The target is a T9SS type A sorting domain-containing protein from the Bacteroidota/Chlorobiota group.

Target sequence: MMKKHFFPLLLCTLLAAAISAEASAQTALRSGTAVAPAEFSLEQNYPNPFNPSTTVAFSLPVAAQVSIKVSDILGREVATVLNAPRAAGKHTVQFSAGNLPSGLYFYKIVATAGANTFSETKRMILTK

Starting minibinder sequence: SDEMVALYGDQLRRAIEDELRRGNPSRSIIENAHRTYDIIADGLSPRERRRLSRLLARMEAYLQ

The predicted pose of the binder on its target:
Amino acid sequence: MMKKHFFPLLLCTLLAAAISAEASAQTALRSGTAVAPAEFSLEQNYPNPFNPSTTVAFSLPVAAQVSIKVSDILGREVATVLNAPRAAGKHTVQFSAGNLPSGLYFYKIVATAGANTFSETKRMILTK
Amino acid sequence: SDEMVALYGDQLRRAIEDELRRGNPSRSIIENAHRTYDIIADGLSPRERRRLSRLLARMEAYLQ
Repeated sequence: MMKKHFFPLLLCTLLAAAISAEASAQTALRSGTAVAPAEFSLEQNYPNPFNPSTTVAFSLPVAAQVSIKVSDILGREVATVLNAPRAAGKHTVQFSAGNLPSGLYFYKIVATAGANTFSETKRMILTK
Repeated sequence: SDEMVALYGDQLRRAIEDELRRGNPSRSIIENAHRTYDIIADGLSPRERRRLSRLLARMEAYLQ
């Protein structure tokens, strides 16, 4: 049962879910795999701030080629965390700062599954 | 916080100095340096602002 003031909110939620579901179904049809309930996502690293290591988690609804790269405050690439195919599901990868100085860094995922590309960028703070 | 701004200022200075040492900063790198400076400048000391401003001017010379 839908209350009157919830109907417009539910419709907006259903439209957003429908758009996401269509994208996920289109991805699944292209890959030939089942549609997973999870969308593509990139999680905030943990711990954050970190010293010297942190864990980056991400989710794939379908198998994809995954690139996770770290950039500095100028947008210069300073590390590659992952560059490999990964199956559908949840994944974690560890990043160690090495000789990077303390500061603000960005990590960006690019996941490519057929014609579909997902990308997202998050911030992380290294405190040695 | 003041500690974080000082950290970002030091990170920005070292990154710019490294780019100038390499001698070929791209337009996007120079633009990112200016954007970062604009964000943090109010929290920097006058000495730090002057130092970064001079370094930014040197980077801009590559945009001629």

All structures and changes in binding described here come from computation, not measurement.

The first mutant is Q11L/D18S, in the binder's first helix. Q11 lies against target I73 and G103 and hydrogen-bonds to the L104 backbone, while D18 forms a salt bridge with target R76. Predicted binding is greatly reduced, and no reliable pose emerges. Leucine cannot make the hydrogen bond and serine has no charge, so either loss could be responsible.

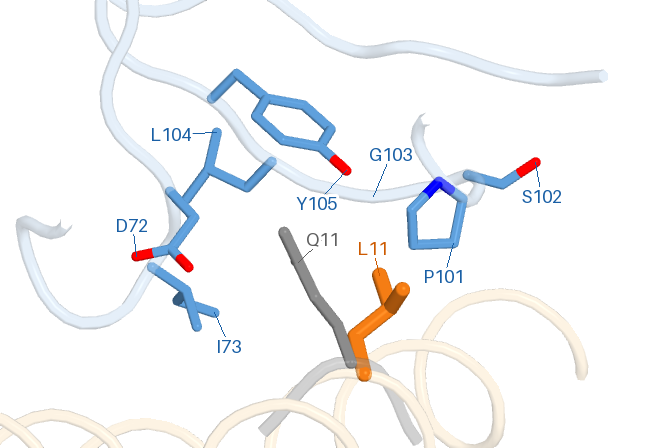
Q11L overlaid on the earlier pose near target I73, G103 and L104, with the old side chain gray, the new one orange and the target blue. Throughout, dashed lines are the polar contacts of just the one model drawn; only those that persist from model to model count as bonds in the text.

N32I changes a second-helix residue that touches target L74 and hydrogen-bonds to its backbone. The replacement is computed to be favorable. Isoleucine gives up the hydrogen bond but still meets L74, and nonpolar contact with the leucine probably compensates. This mutant becomes the best design so far.

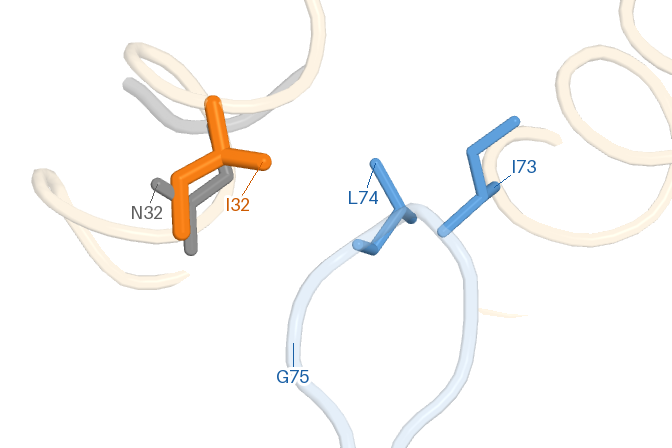
N32I beside target I73, L74 and G75.

In L12R/E19N, the original L12 rests on target L74, and E19 both lies along target R76 and forms a salt bridge with it. The pair is computed to be strongly unfavorable. With no dependable pose, the cause is uncertain, but one replacement brings charge to a hydrophobic contact and the other removes a charge partner for R76.

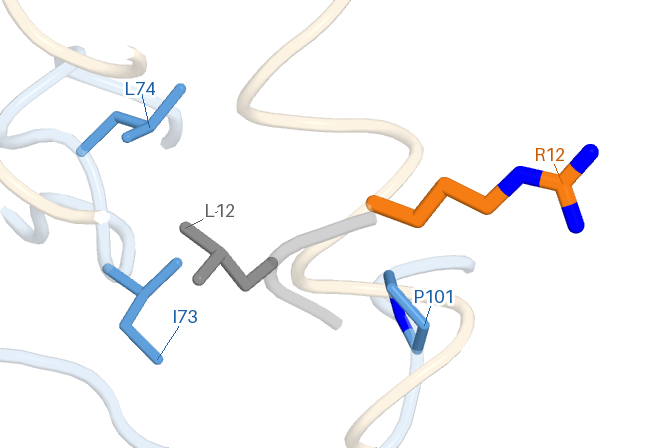
L12R overlaid on the earlier pose near target I73, L74 and P101.

A33V enlarges a second-helix residue that only grazes target L74. Predicted binding falls sharply. The complex cannot be modelled with confidence; perhaps a branched side chain crowds this spot or disturbs the helix.

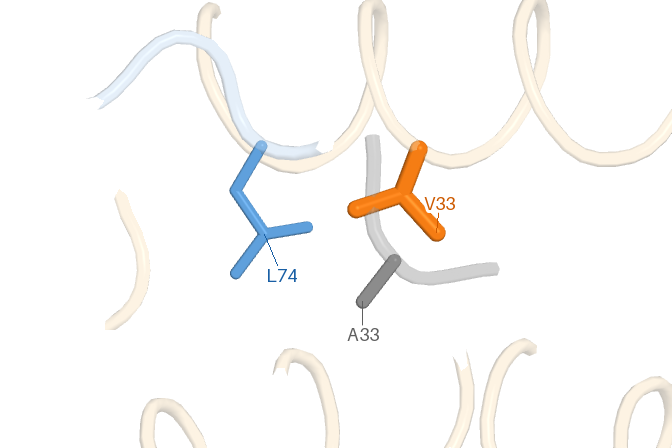
A33V beside target L74.

L7A/I16T/E19R alters three first-helix residues: L7 covers target S102 and G103, I16 brushes L74, and E19 pairs with R76. Predicted binding is much reduced, and the binder finds no convincing placement. Arginine at 19 could repel R76, though the loss of nonpolar surface at 7 and 16 may also matter.

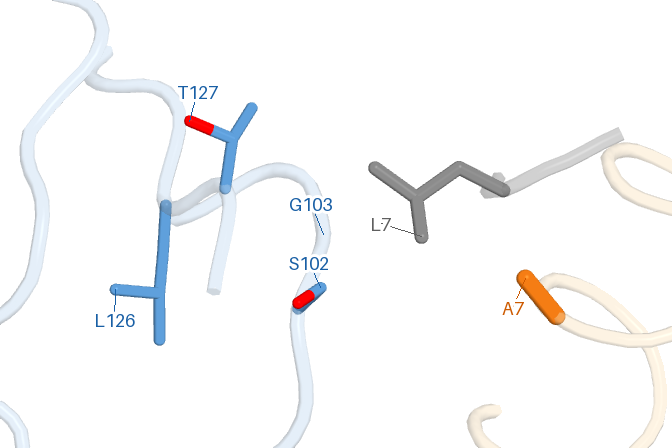
L7A overlaid on the earlier pose near target S102, G103 and L126.

T36S removes a methyl group from a second-helix residue that sits against target I73. This is computed to be unfavorable. Serine hardly reaches I73, which suggests that the methyl provides useful contact in this pose.

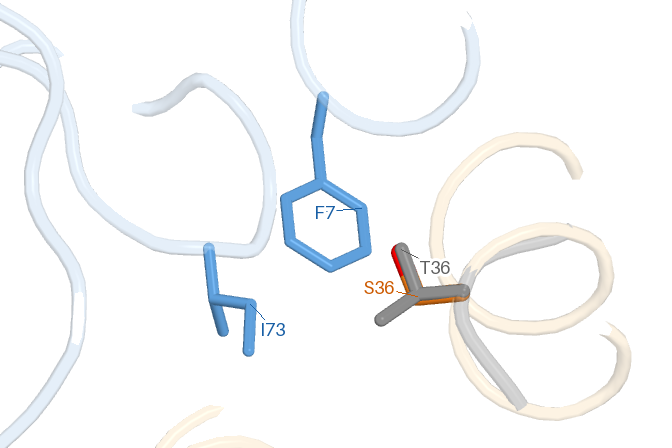
T36S near target F7 and I73, with the old binder overlaid on the new pose.

Y8V/S53R combines a replacement at Y8, which leans on target L104, with one in the third helix, where S53 has no lasting target contact. Predicted binding is improved. V8 still meets L104, R53 stays out of the interface, and the pose shifts, separating T36 from target I73. The smaller valine may let the helix settle differently, but neither replacement is tested alone. Both join N32I in the best design so far.

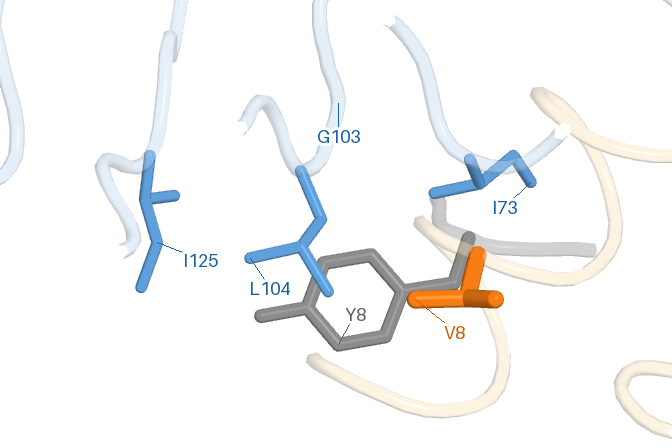
Y8V near target I73, G103, L104 and I125.

The next mutant is V8L/Q11V/I16L. V8 contacts target L104, I16 skims L74, and Q11 touches I73, G103 and L104 while keeping its backbone hydrogen bond. The combination is computed to be highly unfavorable, with no trustworthy pose. Losing that hydrogen bond is again a plausible cause, although the two leucines could contribute.

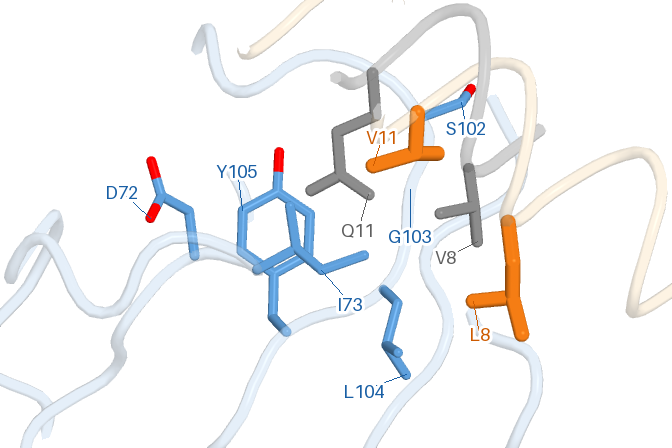
Q11V and V8L near target I73, G103 and L104.

E19F replaces only the glutamate that pairs with target R76. Predicted binding drops steeply, and no clear pose results. Every mutant that removes this acid fares badly, so R76 appears to need a negative partner here, for which an aromatic ring is no substitute.

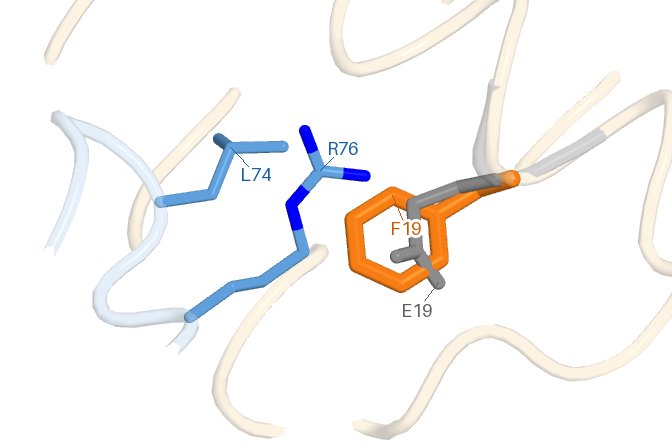
E19F overlaid on the earlier pose near target L74 and R76.

E31H/S45P changes a second-helix residue and a loop residue, neither in regular contact with the target. Predicted binding is essentially unchanged. The new side chains also stay clear of the target, which probably explains the tolerance. Neither is kept.

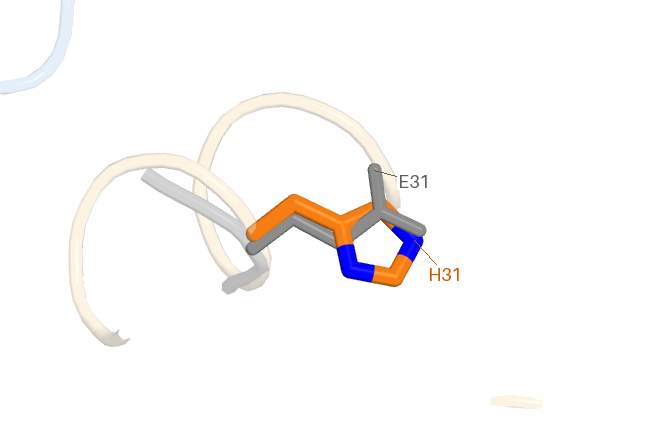
E31H, with no target residue close enough to be drawn.

A15V/E31H pairs that same histidine with a replacement at A15, which sits against target L74. The result is computed to be very unfavorable. V15 reaches target I73, L74 and R76, H31 makes no lasting contact, and the pose moves. Since E31H was tolerated in the previous mutant, the valine may be displacing the binder in this particular setting, despite its extra contacts.

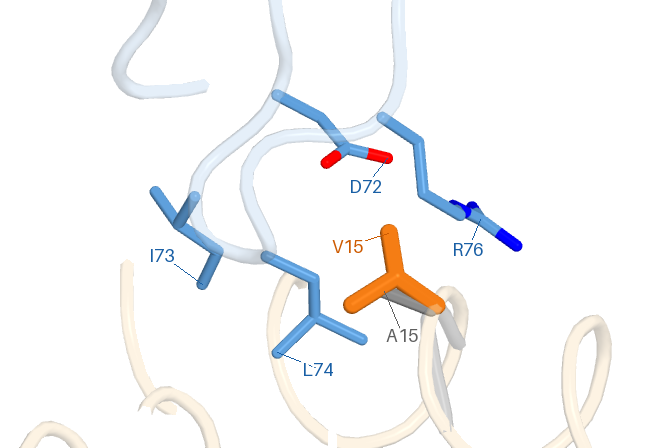
A15V near target I73, L74 and R76, with the old binder overlaid on the new pose.

Q11E swaps an amide for an acid at the residue that nestles among target I73, G103 and L104 and hydrogen-bonds to the L104 backbone. Predicted binding is greatly reduced, leaving no credible pose. Glutamate has nearly the same shape but cannot donate a hydrogen bond and is costly to bury. With the leucine and valine results, this suggests a need for the neutral amide.

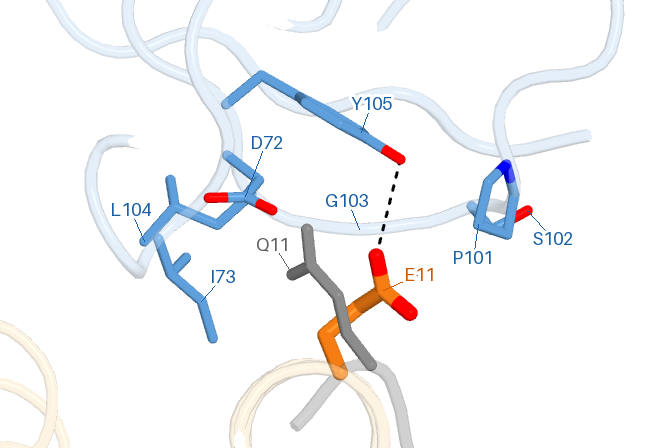
Q11E near target I73, G103 and L104.

In M4L/V8A/R14Y, the original M4 contacts target I125, V8 contacts L104, and R14 hydrogen-bonds to the S102 backbone. Together the replacements are computed to be strongly unfavorable. L4 scarcely reaches I125, A8 leaves L104 and only grazes I73, and Y14 lies on P101 without the hydrogen bond. Thinner packing and the missing bond may each play a part.

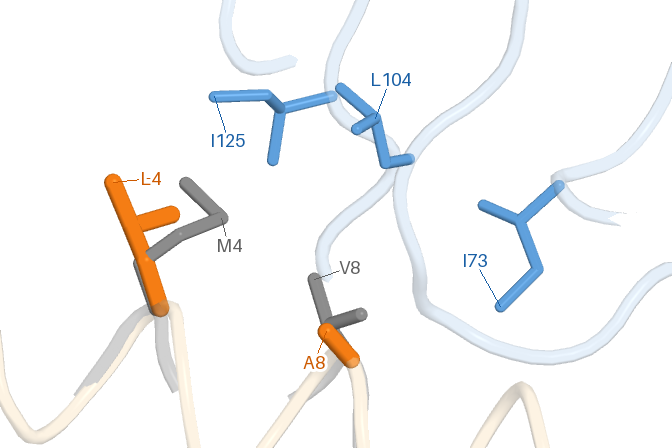
M4L and V8A near target I73, L104 and I125.

R14E reverses the charge of the residue that bonds to the target S102 backbone. Predicted binding is severely reduced, and the model yields no reliable placement. Arginine can donate hydrogen bonds to a backbone carbonyl, an arrangement that glutamate probably cannot reproduce.

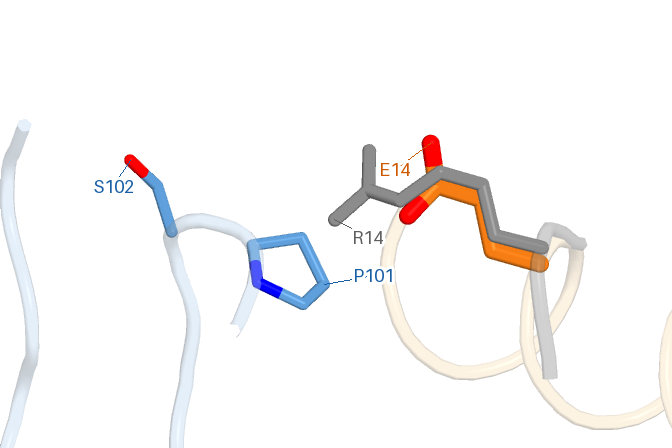
R14E beside target P101 and S102.

L12M alters a leucine that now rests on target I73. It is computed to be markedly unfavorable. Methionine still touches I73, but the pose shifts. The contacts offer no clear explanation, though leucine's branched shape may matter.

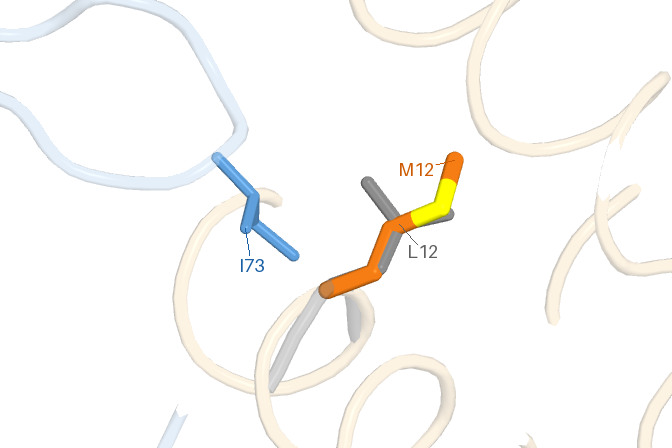
L12M beside target I73, with the old binder overlaid on the new pose.

A15V/I32N/I39W changes two residues that touch target L74, A15 and I32, along with I39, a second-helix residue with no lasting target contact. Predicted binding is improved, and all three replacements are kept. V15 spans target I73 and L74, the restored N32 regains its hydrogen bond to the L74 backbone, and W39 reaches L104. Valine at 15 fared poorly earlier and isoleucine at 32 had helped, so these positions seem to depend on their surroundings. The tryptophan's new contact may help, but no replacement can be credited alone.

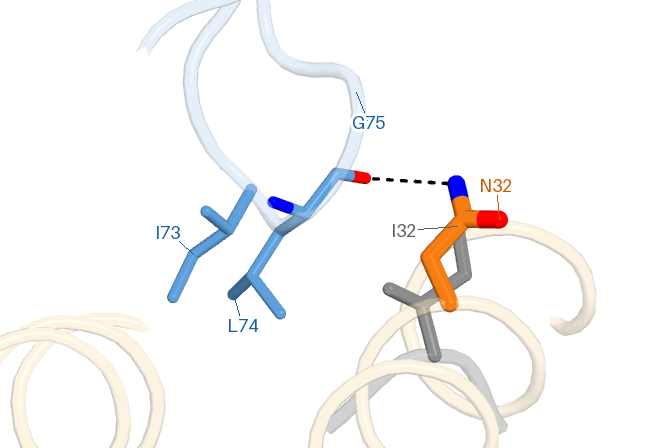
I32N beside target I73, L74 and G75.

This mutant is the best design overall. It differs from the start by Y8V/A15V/I39W/S53R and has a confidently modelled interface, with predicted binding greatly improved.

Final sequence: SDEMVALVGDQLRRVIEDELRRGNPSRSIIENAHRTYDWIADGLSPRERRRLRRLLARMEAYLQ

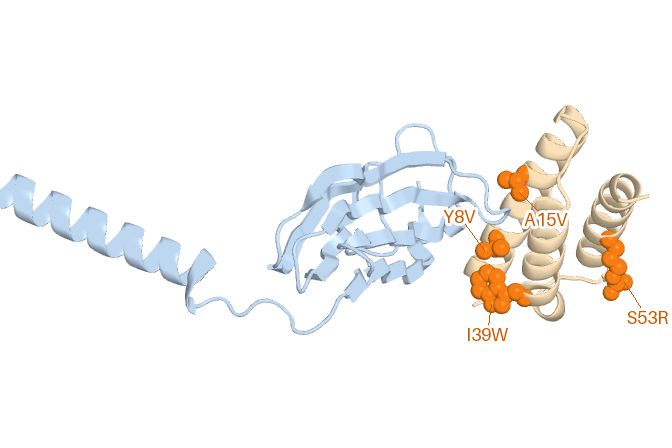
The whole final complex, with the target pale blue, the binder pale orange and side chains that differ from the start as orange spheres.

For this target, the predictions favor hydrophobic packing held in place by specific polar contacts. Binder Q11 should remain a neutral amide that bonds to the target L104 backbone, and R14 should keep its bond to the S102 backbone. Target R76 calls for an acid at binder position 19, and probably at 18 too.

Around target I73 and L74, the favored binder residues are leucine at 12, a small alanine at 33 and threonine rather than serine at 36. Position 32 can be isoleucine or asparagine, and position 15 alanine or valine, depending on their neighbors. In the best design, V8 and W39 cover target L104, while M4, L7 and I29 rest on target I125, S102/G103 and L74/R76 respectively, though none of these is tested alone. The predictions argue against removing the polar anchors, placing charge at 11, or assuming that a similar or bulkier hydrophobic side chain will fit.